A glycine lies exposed near the start of a helix in the target, a bacterial PadR family transcriptional regulator. With no side chain of its own, it leaves a shallow patch between two nearby prolines, and arginines and lysines lie farther out. A 63-residue minibinder is modelled across this surface. Every complex described here is computed, and every binding outcome is a prediction drawn from those models, not a measurement.

Target sequence: MIRDFFLGFIRIHVLHHAAEHPVYGLSLIEELRRHGYALSPGTLYPILHGLAEAGYLRLEKRVVGGRVRKYYTSTARGRRALAAARTQITELVREVLGPPPQPSSPPLPSRPASRGVRGRRYRRGATRR

Starting binder: SRYLDVFEKYQESFGIYNDEMWKKFIEYLRENGYDVDYDDEDFGDDDEDYLNLMEEFIKKYSQ

Here is the predicted structure of the unmutated complex.
Amino acid sequence: MIRDFFLGFIRIHVLHHAAEHPVYGLSLIEELRRHGYALSPGTLYPILHGLAEAGYLRLEKRVVGGRVRKYYTSTARGRRALAAARTQITELVREVLGPPPQPSSPPLPSRPASRGVRGRRYRRGATRR
Amino acid sequence: SRYLDVFEKYQESFGIYNDEMWKKFIEYLRENGYDVDYDDEDFGDDDEDYLNLMEEFIKKYSQ
């Protein structure tokens, strides 16, 4: 259970760093340690592999110092996934780390109000939302 | 893929933070003829023998 949460956070970290510049396994292990994730390669390498298989990362192999090194960059799909994740992270932070919980949350709208519309716009004094 | 399946078994057996067990696996690979270091790139995506050794290692050390 808790392991799956951390794997999700790690995937988001990977997408974030790969969107900034090409990354490889050792560089990510060192970066993630700075953020408190003491991962082994047995954890990180399959994450990179799975993200590349799913089309979120692009793999390029280079020879560096006589050894093969696998470099990963984000794809357009990977950048879209990161953007979607950032939206959900923002909502989660507001819900979990925001003001003290109220006795009950306001219900989500079950559906949009009927929306035939035209020239401008709605009520300014509406809600405290 | 077999690669992700074998690594999932590894993680289920040893956890996601077990650096000591990864060092033991590297030693196991070296005993079986691999010239690898702890932080080298993995070979599993193109190497069936590597994945076979990982499955053997899991059976040996997860008991």

The binder's first helix covers target Gly42, Pro46 and His49. The following loop runs past target Thr43 and Leu39, and a later acidic loop faces target Arg67, Arg69 and Lys70. Each candidate edits the parent sequence, meaning the best binder so far, and is compared with it.

Candidate 1 combines Asn18Leu and Asp42Lys. Binder Asn18 only grazes target Ser40, while Asp42 rests on target Tyr45 and forms a salt bridge and a backbone hydrogen bond with Lys70. Predicted binding is greatly reduced, and no reliable pose emerges. A lysine facing target Lys70 probably repels it, though either edit could be responsible.

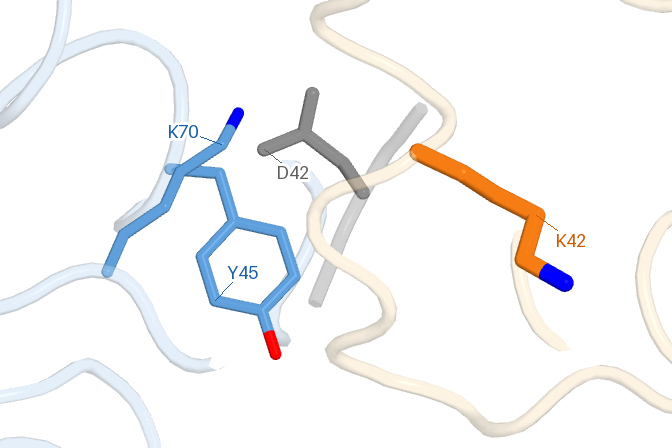
Asp42Lys beside target Tyr45 and Lys70, overlaid on the parent's pose, with the old side chain gray, the new one orange and target residues blue. Only one of the repeated predictions is pictured each time, with dashes for its possible hydrogen bonds; the description keeps to bonds found in a majority of the models.

Candidate 2 makes Gly15Tyr and Ile16Asp. Binder Gly15 brushes target Thr43, and Ile16 lies against target Arg3 and Thr43, its backbone hydrogen bonding to the latter. The pair reduces predicted binding. Tyr15 now meets target Arg3 and Asp16 hydrogen bonds to target Ser40, but binder Gln11 loses its bond to target Gly42. The new polar contacts may not repay the lost hydrophobic packing, although replacing a flexible glycine could also matter.

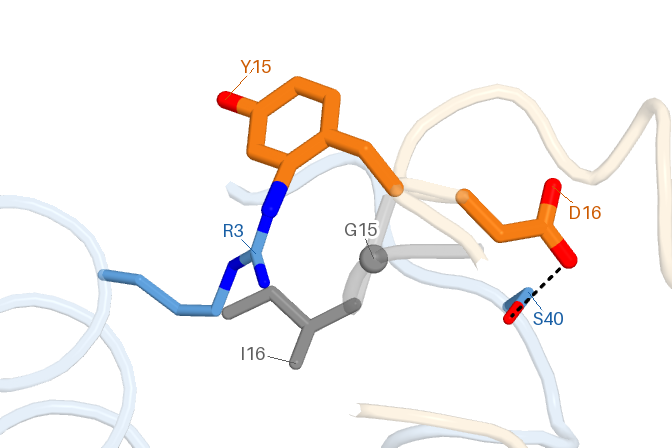
Gly15Tyr and Ile16Asp with target Arg3 and Ser40.

Candidate 3, Trp22Asp, changes a residue in the binder's second helix that covers target Pro41 and Gly42. Predicted binding is reduced, and the binder's placement becomes uncertain. A small, charged side chain is probably a poor substitute for a broad ring over proline and exposed backbone.

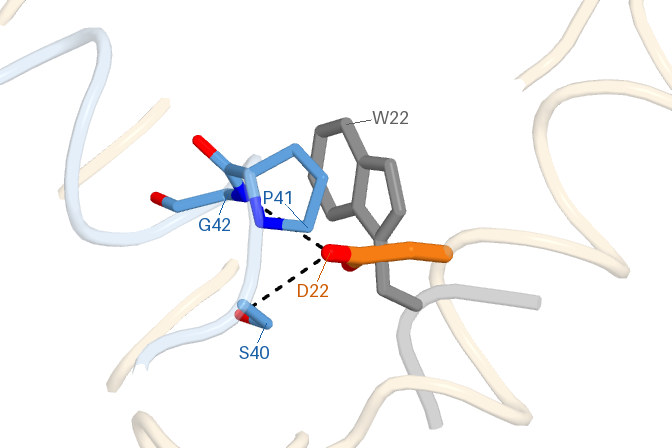
Trp22Asp with target Ser40, Pro41 and Gly42.

In candidate 4, Tyr3Lys replaces a first-helix ring that leans on target Pro46 and His49. The result is reduced predicted binding. There is no dependable pose to inspect, but a flexible, positive chain plausibly fits these two target rings less well than a flat aromatic face.

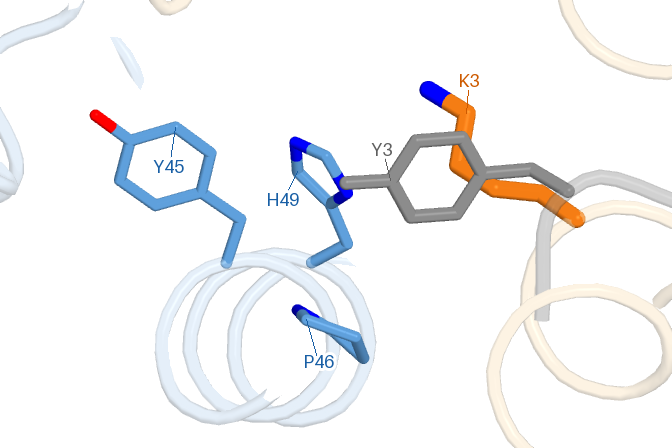
Tyr3Lys with target Tyr45, Pro46 and His49.

Candidate 5 carries Tyr10His, at a binder position that just reaches target Gly42. Predicted binding is essentially unchanged, and the edit is not kept. The histidine makes the same faint contact, while a few contacts shift elsewhere. This position seems peripheral enough to accept either ring.

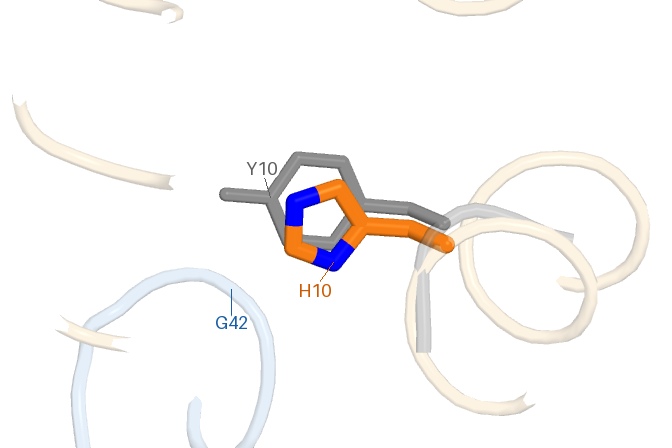
Tyr10His with target Gly42.

Candidate 6 pairs Tyr3Pro with Phe7Leu. Binder Tyr3 sits against target Pro46 and His49, and Phe7 against target Gly42 and Pro46. Predicted binding is sharply reduced, with no trustworthy pose. Both aromatic contacts with target Pro46 are removed at once, and proline may also alter the start of the helix; these effects cannot be separated.

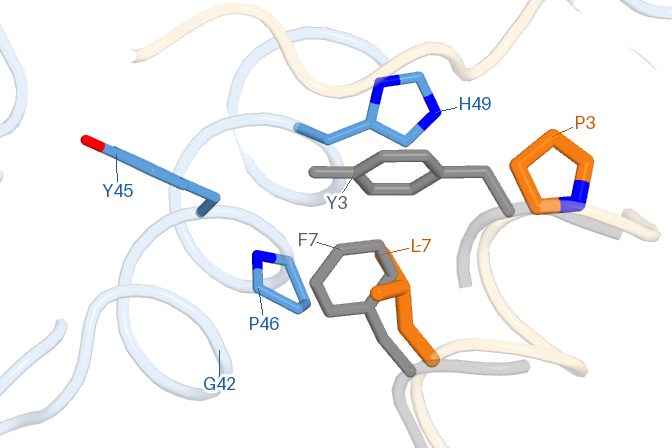
Tyr3Pro and Phe7Leu with target Gly42, Tyr45, Pro46 and His49.

Candidate 7 brings Phe7Tyr and Glu41Asp. Binder Phe7 covers target Gly42 and Pro46, and Glu41 lies along target Arg69. Predicted binding stays about the same, so the parent sequence stands. Tyr7 preserves the ring's contacts, Asp41 only skims the target around Tyr24 and Arg69, and binder Asp42 loses its backbone bond to target Lys70. Both edits conserve side-chain character, which may explain the tolerance.

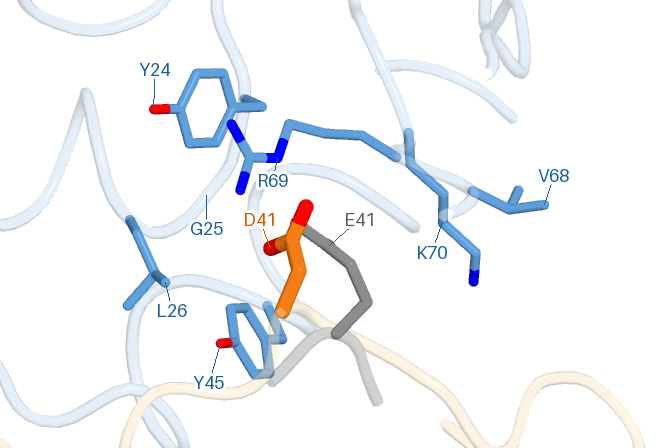
Glu41Asp with target Tyr24, Gly25, Leu26, Tyr45, Arg69 and Lys70.

Candidate 8 consists of Tyr3Phe and Tyr38Trp. Binder Tyr3 contacts target Pro46 and His49, while Tyr38 touches target Pro41. Together the edits reduce predicted binding and leave the pose unresolved. The missing hydroxyl or the bulkier tryptophan could be the cause, so keeping both positions aromatic appears not to be enough.

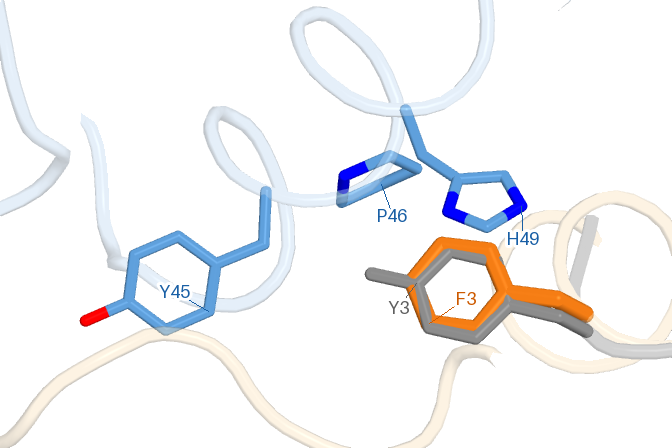
Tyr3Phe with target Tyr45, Pro46 and His49.

Candidate 9 is Tyr17Asp, in a binder loop where the tyrosine rests on target Ala38 and Leu39. Predicted binding is improved, and this becomes the parent sequence. Asp17 retains both contacts and adds a salt bridge to target Arg33 and a hydrogen bond to the backbone of Leu39. Elsewhere, binder Asp37 pairs with target Arg67, and binder Tyr38 leaves target Pro41. The likely gain comes from a short carboxylate that can satisfy both a positive charge and a backbone amide.

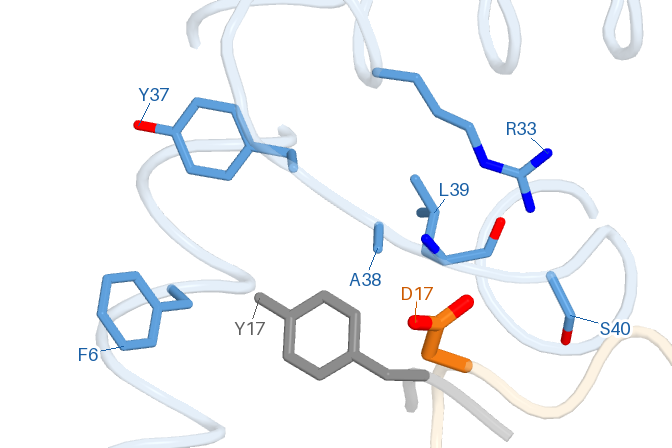
Tyr17Asp with target Arg33, Ala38, Leu39 and their neighbours.

Candidate 10 introduces Gln11Thr. In the parent sequence, Gln11 hydrogen bonds to target Arg3 and the backbone of Gly42, and lies against Thr43. Predicted binding is greatly reduced, and the binder cannot be placed with confidence. Threonine is probably too short to span those partners, and its branching is less suited to a helix.

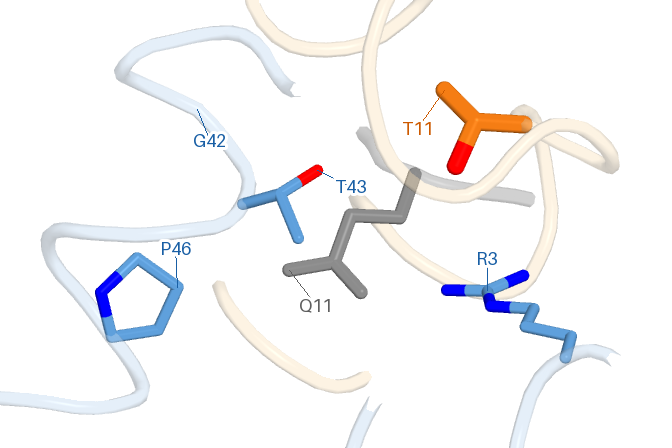
Gln11Thr with target Arg3, Gly42, Thr43 and Pro46.

Candidate 11 joins Glu41Asp to Gly44Ser. Binder Glu41 by now contacts target Tyr24 and Arg69 and hydrogen bonds to the backbones of Gly25 and Leu26; binder Gly44 scarcely reaches target Lys70. The combination improves predicted binding, and both edits enter the parent sequence. Asp41 keeps those contacts, adding packing against target Leu26 and a bond to the Lys70 backbone, while the backbone of binder Ser44 also bonds to that lysine. A closer-fitting loop may outweigh the salt bridges lost by binder Asp37 and Asp45 and the approach of binder Asp46 to target Glu53. Glu41Asp brings no gain alongside Phe7Tyr in candidate 7, so the benefit may depend on Ser44 or the changed parent.

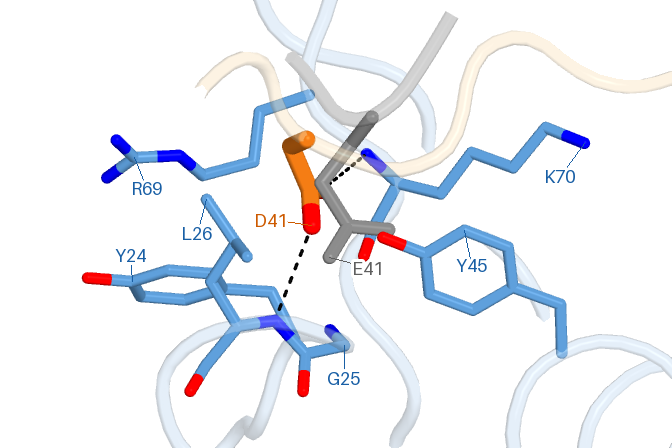
Glu41Asp among target Tyr24, Gly25, Leu26, Tyr45, Arg69 and Lys70.

Candidate 12, Asp42Asn, alters the binder residue that rests on target Tyr45 and Lys70 and forms a salt bridge with the lysine. Predicted binding is strongly reduced. Asn42 touches target Val68 instead, and binder Asp35 loses its bonds to target Arg67. Since asparagine is nearly the same size as aspartate, the negative charge is probably what holds this loop in position.

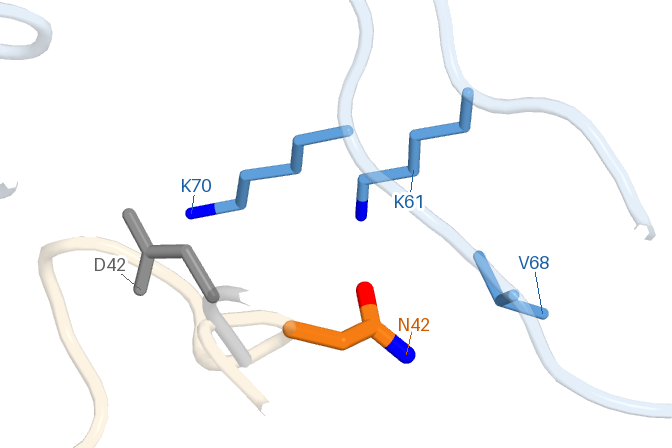
Asp42Asn with target Lys61, Val68 and Lys70.

Candidate 13 has Ile16Leu and Tyr38Val. Binder Ile16 nestles against target Arg3, Phe6 and Thr43, with backbone hydrogen bonds to Ser40 and Thr43; binder Tyr38 has no consistent target contact. Predicted binding is improved, and both edits are carried forward. Leu16 has the same partners as isoleucine and Val38 has no steady ones, so the contacts do not explain the gain or show which edit supplies it.

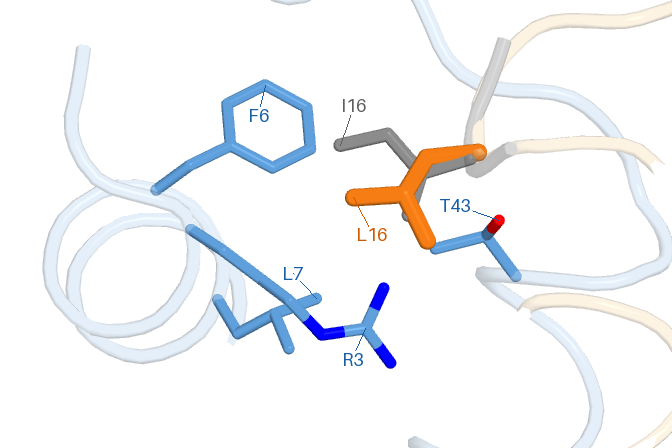
Ile16Leu with target Arg3, Phe6, Leu7 and Thr43.

Candidate 14 applies Gln11Phe and Leu16Asp. Binder Gln11 hydrogen bonds to target Arg3 and Gly42, and Leu16 fills the space by target Arg3, Phe6 and Thr43. A large reduction in predicted binding follows, without a reliable pose. Phenylalanine cannot make glutamine's side-chain hydrogen bonds, and aspartate brings charge to a partly nonpolar patch. Either could contribute, in keeping with candidates 2 and 10.

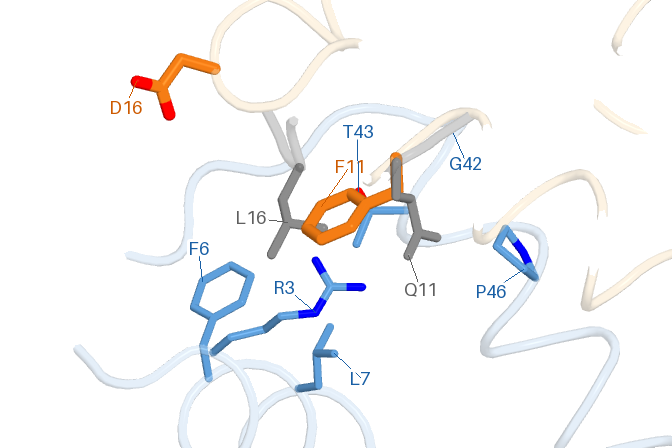
Gln11Phe and Leu16Asp with target Arg3, Phe6, Gly42, Thr43 and their neighbours.

Candidate 15 combines Asp39Val and Ser44Tyr. Binder Asp39 lightly touches target Leu26, and the Ser44 backbone bonds to target Lys70. Predicted binding is greatly reduced. Neither new residue holds a target contact, and binder Asp40 loses its salt bridge to target Arg67, although binder Asp37 gains one. Bulkier, less polar residues may distort the acidic loop.

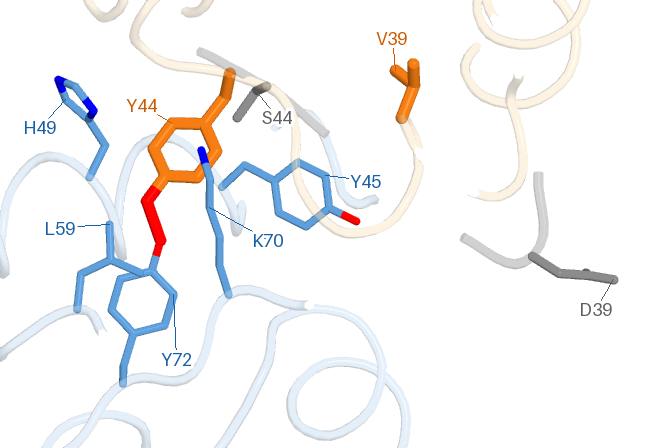
Asp39Val and Ser44Tyr with target Tyr45, His49, Leu59, Lys70 and Tyr72.

Candidate 16, Asp17Tyr, restores the starting residue where the aspartate engages target Arg33, Ala38 and Leu39. The reversal reduces predicted binding. Tyr17 keeps only the packing on target Leu39, while binder Gln11 loses its bond to target Arg3 and binder Leu16 leaves target Phe6. This agrees with candidate 9 and suggests that the aspartate also helps seat its neighbours.

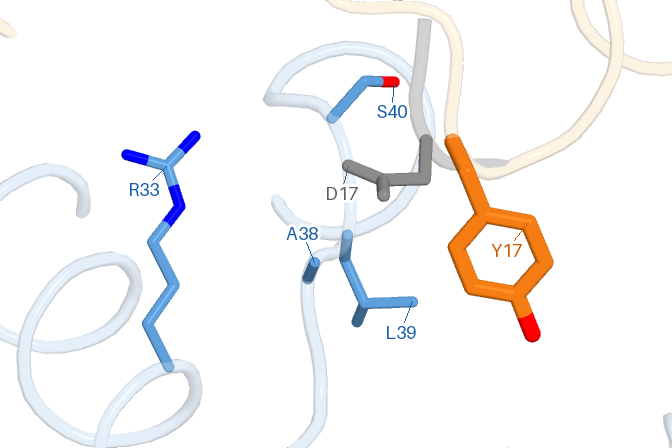
Asp17Tyr with target Arg33, Ala38, Leu39 and Ser40.

Candidate 17 makes Asn18Ala, at a binder residue in only glancing contact with target Ser40. Predicted binding is sharply reduced, and the pose is uncertain. So slight a contact does not account for the loss. Asparagine may shape the turn into the second helix, which would also fit the result with leucine here in candidate 1.

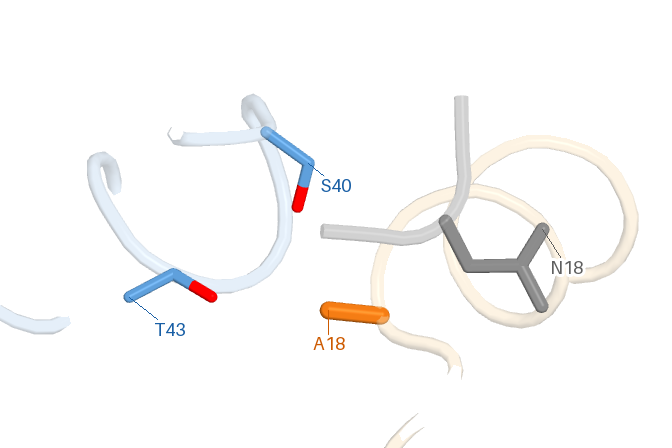
Asn18Ala with target Ser40 and Thr43.

Candidate 18 pairs Asp41Leu with Asp42Glu. Binder Asp41 contacts target Tyr24 and Arg69 and bonds to the backbones of Gly25, Leu26 and Lys70; binder Asp42 lies on target Tyr45 and pairs with Lys70. Predicted binding is greatly reduced. Leu41 makes only a backbone bond to target Tyr45, and Glu42 touches that ring without the salt bridge. Binder Ser44 also releases target Lys70. Leucine cannot replace the carboxylate's hydrogen bonds and glutamate may be too long, but neither edit is tested alone.

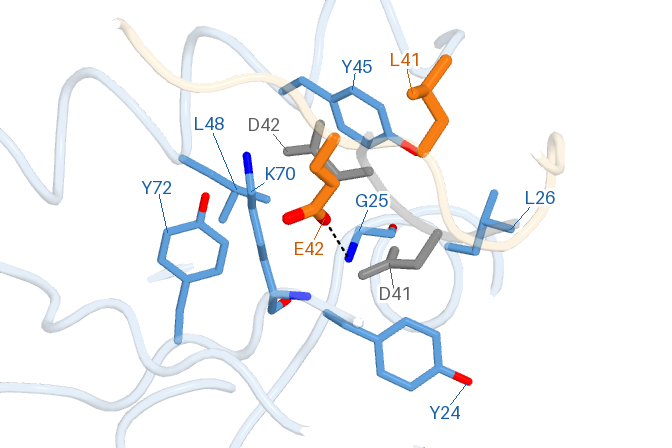
Asp41Leu and Asp42Glu with target Tyr24, Gly25, Leu26, Tyr45, Lys70 and their neighbours.

The best design overall is candidate 13, which carries Ile16Leu, Tyr17Asp, Tyr38Val, Glu41Asp and Gly44Ser. Its predicted binding is greatly improved over the start, and its interface is modelled with confidence.

Final binder: SRYLDVFEKYQESFGLDNDEMWKKFIEYLRENGYDVDVDDDDFSDDDEDYLNLMEEFIKKYSQ

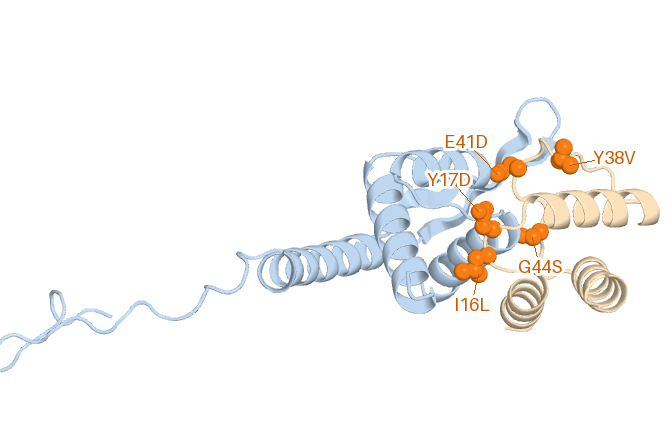
The whole final complex, with the target pale blue, the binder pale orange and side chains that differ from the start as orange spheres.

The predictions favor a binder that covers the target's Pro41, Gly42 and Pro46 patch with aromatic rings: tyrosine at binder position 3, phenylalanine or perhaps tyrosine at 7, and tryptophan at 22. Beside these, they favor glutamine at 11 to reach target Arg3 and the Gly42 backbone, an aliphatic residue at 16 against target Phe6, and aspartate at 17 for target Arg33. Binder Asn18 is worth keeping despite its minimal contact, whereas position 10 accepts tyrosine or histidine.

In the binder's acidic loop, the favored arrangement is Asp41 against the target backbone at Gly25 and Leu26, Asp42 paired with target Lys70, and a small residue such as serine at 44, with Asp35 and Asp40 meeting target Arg67. Single edits argue against neutralizing binder position 42, shortening 11 or 18, and replacing the rings at 3 and 22 with charged residues. Paired edits argue, less certainly, against aspartate at 16 and hydrophobic or bulky replacements at 39, 41 and 44.